Target, a CesT family type III secretion system chaperone from Spartinivicinus: MVTLAALVDSLTKKLQISQWQISGDSTYQLDVDGSISLTLFTARQRVFIISAFGQLSDDLIDYPHQLARIYQLALLRASDYQDALITTDKKQMQLQRQLVLNGLTSDQFEAAISAQLNYADELLLIIQQSHSQKLTNSNVWFP

Starting nanobody, numbered sequentially along the chain: DVQLVESGGGLVQPGGSLRLSCAASESVFSLRAIAWYRQGPGEQRELVAVIYGDGFIDYADSVKGRFTISRDNAKNMVYLLMSNLRPEDTAVYYCNRSPNGPWGQGTQVTVSS

All structures and rankings here are computed predictions, not measurements.

## Round 1: Arg32Thr

Arg32Thr, in the binder's CDR1, ranked far lower than the starting design, which remained the template. Arg32 had formed salt bridges with target Asp33 and Asp121, hydrogen-bonded to target Ser35 and lain against target Val32 and Ile36. The variant could not be placed reliably, probably because a short, neutral threonine cannot span the two carboxylates.

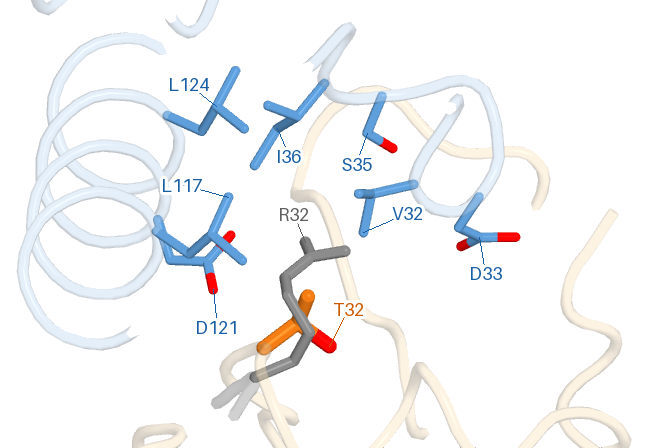
Arg32Thr, with the old side chain gray, the new one orange and target residues blue, including Asp33, Ser35 and Asp121. Each close-up shows one of several predicted models, with close polar atoms joined by dashes; only those that persist from model to model count as bonds in the text.

## Round 2: Phe29Ile and Tyr52Phe

With Phe29Ile in CDR1 and Tyr52Phe in CDR2, the design ranked higher and became the template. Ile29 grazed target Asp33, whereas Phe29 had no steady partner. Without its hydroxyl, the ring at 52 left target Asn118 but stayed against Asp121, Glu122 and Leu125. Binder Val2 and Arg32 also settled against target Asp33, and binder Ser27 hydrogen-bonded to the backbone of target Leu15. Neither edit could be credited alone.

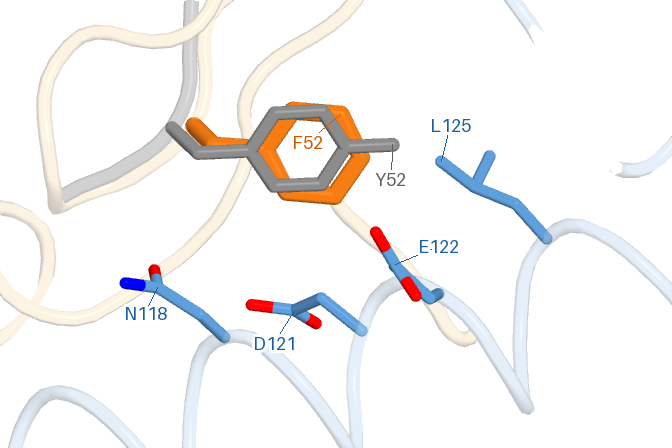
Tyr52Phe beside target Asn118, Asp121, Glu122 and Leu125.

## Round 3: Leu31Arg

The CDR1 edit Leu31Arg ranked far lower and was dropped. Leu31 had rested on the target's helical Leu15 and Leu117, and no dependable binding mode emerged with arginine. Burying a charge in that hydrophobic patch was the likely cost.

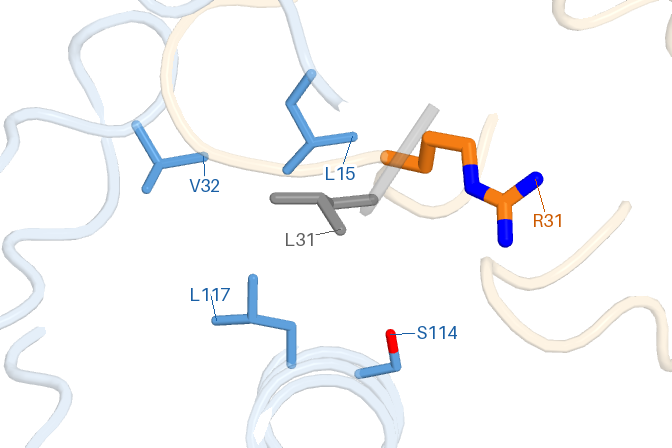
Leu31Arg, overlaid on the earlier pose, near target Leu15 and Leu117.

## Round 4: Phe56Arg and Asn100Ala

Phe56Arg in CDR2 and Asn100Ala in CDR3 together ranked higher, and both were kept. Phe56 had made no lasting contact, but Arg56 formed a salt bridge with target Glu122, despite the nearby positive charge of target Arg77. Position 100 brushed target Gln128 before and after. The pose shifted, and binder Arg32 lost its salt bridge to target Asp33 while gaining a hydrogen bond to the backbone of target Val32. The new charge pair plausibly helped, though it was not tested separately.

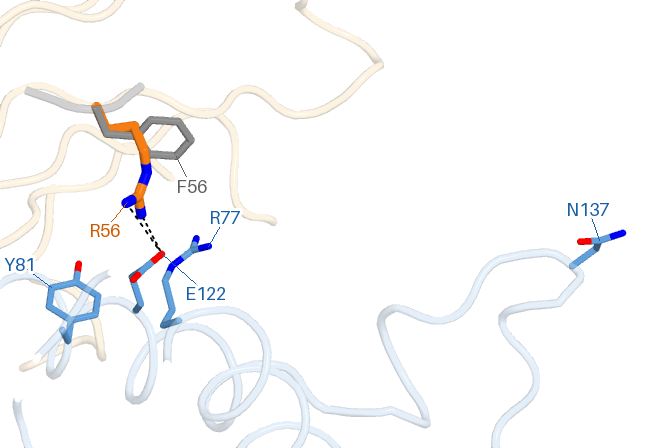
Phe56Arg with target Arg77, Tyr81 and Glu122.

## Round 5: Phe52Thr and Ser98Lys

Combining Phe52Thr in CDR2 with Ser98Lys in CDR3 gave a far lower rank, so the template stood. Phe52 had covered target Asp121, Glu122 and Leu125, while Ser98 had only skimmed the same helical stretch. The variant had no trustworthy pose. Losing the ring's broad surface, adding a long cation, or both could have been responsible.

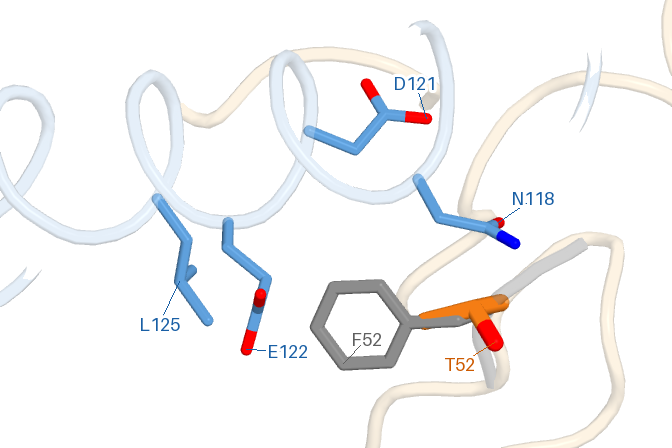
Phe52Thr, overlaid on the earlier pose, with target Asp121, Glu122 and Leu125.

## Round 6: Ser98Glu

Ser98Glu ranked higher and entered the template. Where serine had made glancing contacts, glutamate lay against target Leu125, perhaps thanks to its longer carbon stem. Binder Arg32 regained its salt bridge with target Asp33, and binder Leu47 and Asp58 met target Leu135.

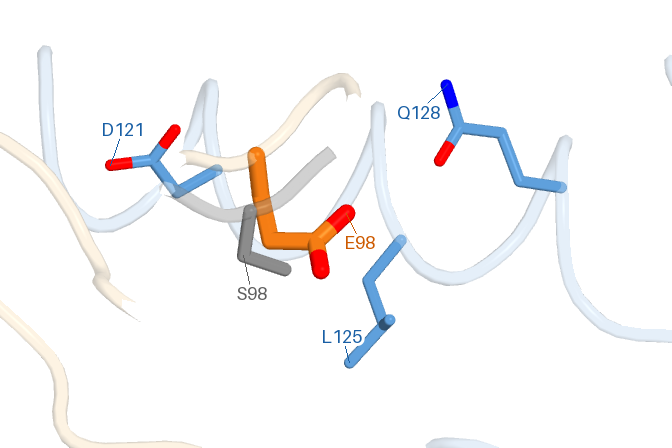
Ser98Glu near target Asp121, Leu125 and Gln128.

## Round 7: Ala100Thr

Ala100Thr, in CDR3, ranked far lower and was discarded. A faint contact with target Gln128 vanished and the binder moved, separating its Leu47 and Asp58 from target Leu135 and its Asp61 from target Thr136. The local loss seemed too small to explain the result; the branched side chain may have altered the loop's shape.

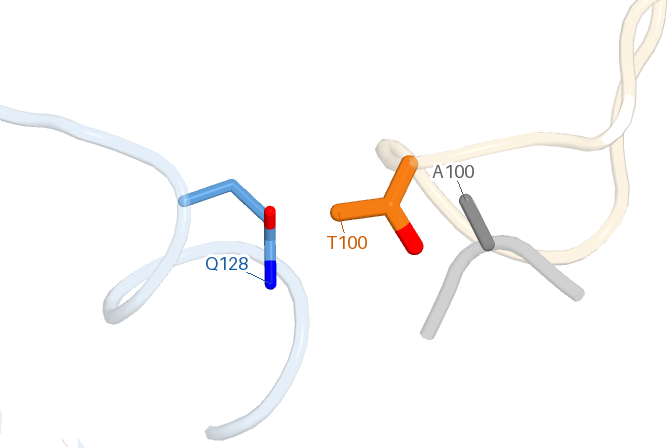
Ala100Thr beside target Gln128.

## Round 8: Arg32Gln and Tyr59Phe

The design carrying Arg32Gln in CDR1 and Tyr59Phe in CDR2 ranked far lower and was set aside. It had no reliable placement. Glutamine can hydrogen-bond but cannot replace arginine's salt bridges to target Asp33 and Asp121. Tyr59 had bonded to target Thr136 through its backbone, which phenylalanine shares. Together with round 1, this pointed to the loss of Arg32 as the likelier cause.

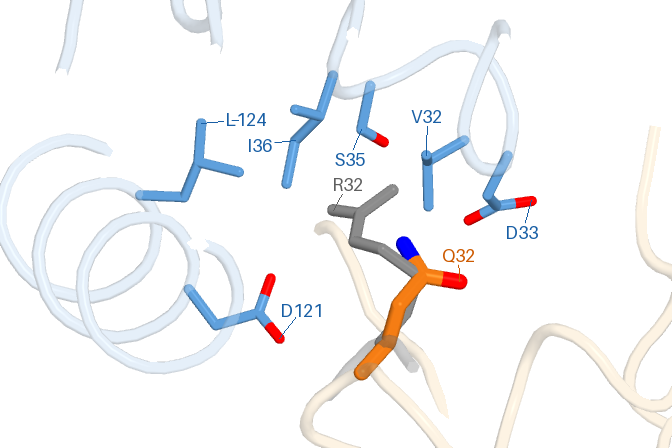
Arg32Gln among target Val32, Asp33, Ser35, Ile36 and Asp121.

## Round 9: Glu98Asn

Glu98Asn ranked lower, so glutamate stayed. The shorter amide sat against target Ser35 instead of Leu125, and binder Asp61 lost its hydrogen bond to target Thr136. This fitted the idea that reach matters at 98, although charge changed too.

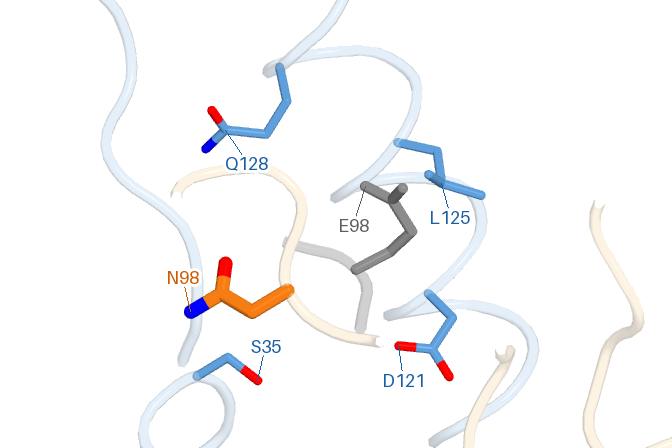
Glu98Asn with target Ser35, Leu125 and Gln128.

## Round 10: Ala33Tyr and Asp58Tyr

Ala33Tyr in CDR1 plus Asp58Tyr in CDR2 ranked far lower, and neither was kept. Tyr33 preserved the backbone hydrogen bond to target Asp121 and also reached Leu125, while position 58 moved from target Leu135 to Trp141. The pose changed, costing binder Leu47 and Asp61 their contacts with target Leu135 and Thr136. Either bulky ring may have displaced the binder.

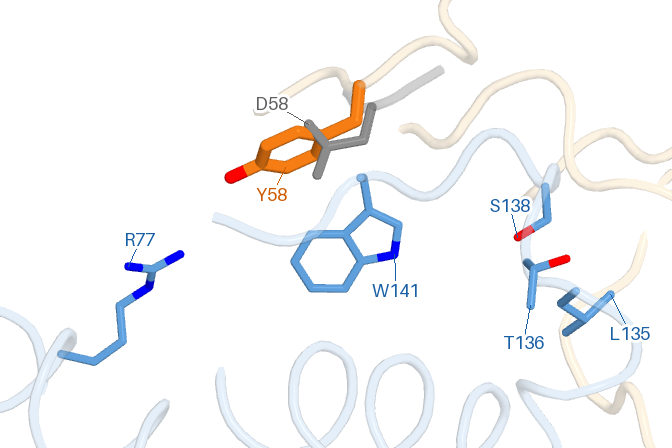
Asp58Tyr near target Leu135, Thr136 and Trp141.

## Round 11: Asp54Asn

Asp54Asn, in CDR2, ranked higher and gave the next template. Asn54 still lay against target Asn118 but lacked aspartate's hydrogen bonds to it. In a shifted pose, binder Leu31 gained target Val32, while contacts with target Tyr81 and Leu135 were lost. These contacts did not readily explain the gain. Removing a negative charge near the target's acidic Asp121 and Glu122 may have helped.

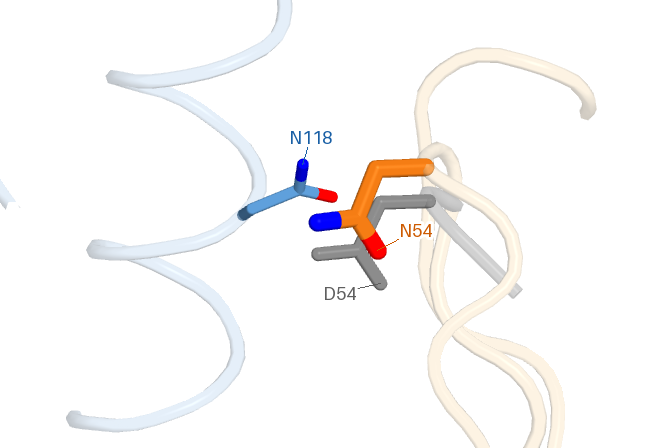
Asp54Asn beside target Asn118.

## Round 12: Glu98Ser and Ala100Thr

The CDR3 pair Glu98Ser and Ala100Thr ranked lower, leaving the template unchanged. Glu98 had leaned on target Leu125 and Gln128; serine held neither, and Thr100 only grazed that glutamine. Binder Pro99 traded target Ser35 for Gln128. Both replacements had fared worse in single comparisons, so either could have contributed.

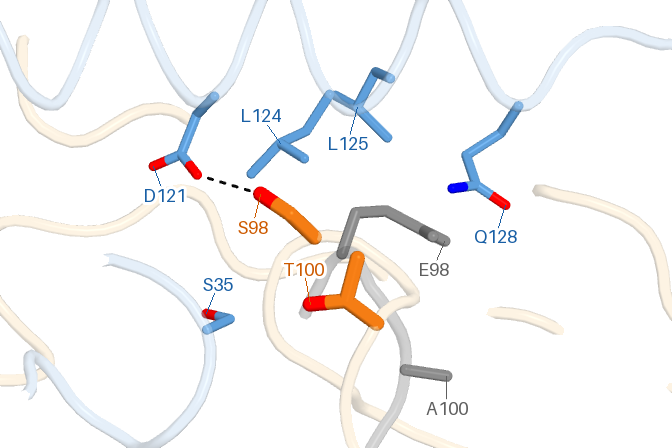
Glu98Ser and Ala100Thr with target Ser35, Leu125 and Gln128.

## Round 13: Pro99Gly and Ala100Thr

Pairing Pro99Gly with Ala100Thr sent the rank far lower, and both were dropped. Pro99 had fitted against target Ser35 and Leu124, which Thr100 now merely brushed, while Gly99 skimmed target Gln128. As the pose moved, binder Glu98 approached the like-charged target Asp121, and binder Phe52 left target Leu125. Glycine probably loosened CDR3, but its effect could not be separated from threonine's.

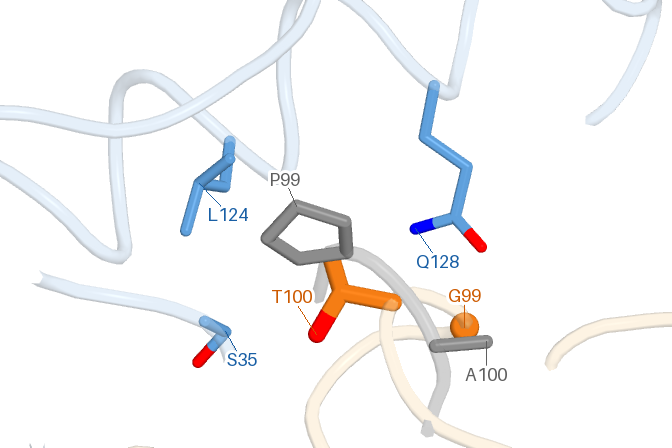
Pro99Gly and Ala100Thr, with the old binder overlaid on the new pose, near target Ser35, Leu124 and Gln128.

## Round 14: Leu31Phe and Asp58Ser

Leu31Phe in CDR1 with Asp58Ser in CDR2 ranked far lower and was not carried forward. Phe31 retained target Leu15 and Leu117 but exchanged Val32 for Ile113 and Ser114. Ser58 lacked aspartate's hydrogen bond to target Trp141, and binder Phe52 again left target Leu125. An oversized ring at 31 and the missing bond were both plausible causes.

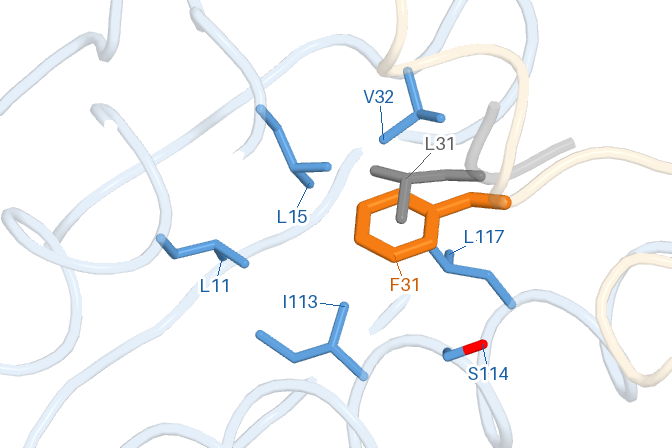
Leu31Phe among target Leu15, Val32, Ile113, Ser114 and Leu117.

## Round 15: Glu26Ser and Ile29Met

With Glu26Ser and Ile29Met, both in CDR1, the design ranked lower and the template held. Position 26 had no stable contact either way, and Met29 met target Asp33 as isoleucine had, so the edited sites explained little. The binder shifted, however, parting its Leu31 from target Val32 and its Glu98 from target Leu125.

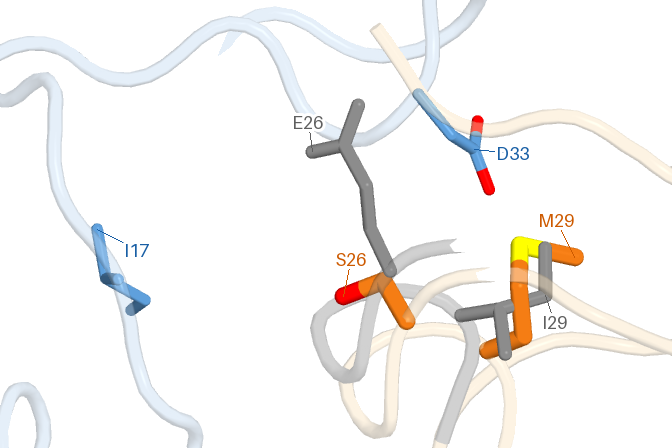
Ile29Met and Glu26Ser with target Ile17 and Asp33.

## Round 16: Leu31Ile and Asn54Ser

Leu31Ile in CDR1 and Asn54Ser in CDR2 ranked far lower together and were rejected. Ile31 kept target Leu15 and Leu117 but missed Val32, while Ser54 restored hydrogen bonds to target Asn118. The pose shifted, and binder Phe52 lost target Leu125. Isoleucine's branching near the backbone may have suited the patch poorly, though neither edit was isolated.

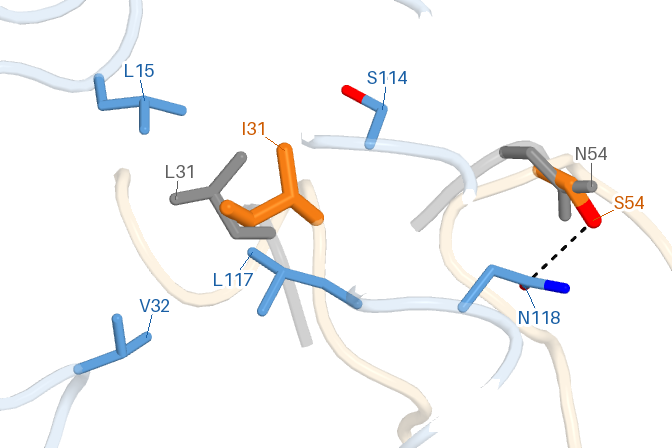
Leu31Ile and Asn54Ser near target Leu15, Val32, Leu117 and Asn118.

## What the predictions favored

The round 11 template was the best overall, ranking far higher than the start with a confidently predicted interface. It carried Phe29Ile, Tyr52Phe, Asp54Asn, Phe56Arg, Ser98Glu and Asn100Ala.

Final sequence: DVQLVESGGGLVQPGGSLRLSCAASESVISLRAIAWYRQGPGEQRELVAVIFGNGRIDYADSVKGRFTISRDNAKNMVYLLMSNLRPEDTAVYYCNREPAGPWGQGTQVTVSS

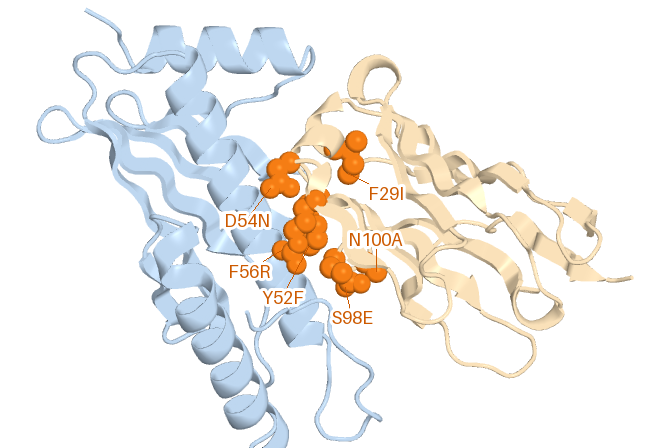
The final complex, with the target pale blue, the binder pale orange and side chains that differ from the start as orange spheres.

In CDR1, the predictions favored arginine at 32, bridging target Asp33 and Asp121, and leucine at 31, fitting the hydrophobic patch of target Leu15, Val32 and Leu117. In CDR2, they favored a neutral amide over aspartate at 54. On the weaker evidence of paired edits, they also favored phenylalanine at 52 against target Leu125 and arginine at 56 opposite target Glu122. In CDR3, they preferred glutamate at 98, reaching target Leu125, followed by proline and a small alanine.

The clearest changes to avoid were removing Arg32, placing arginine at 31, shortening Glu98 and putting threonine at 100. Other hydrophobic shapes at 31, tyrosines at 33 and 58, threonine at 52 and glycine at 99 also ranked far lower, but were tested only in pairs.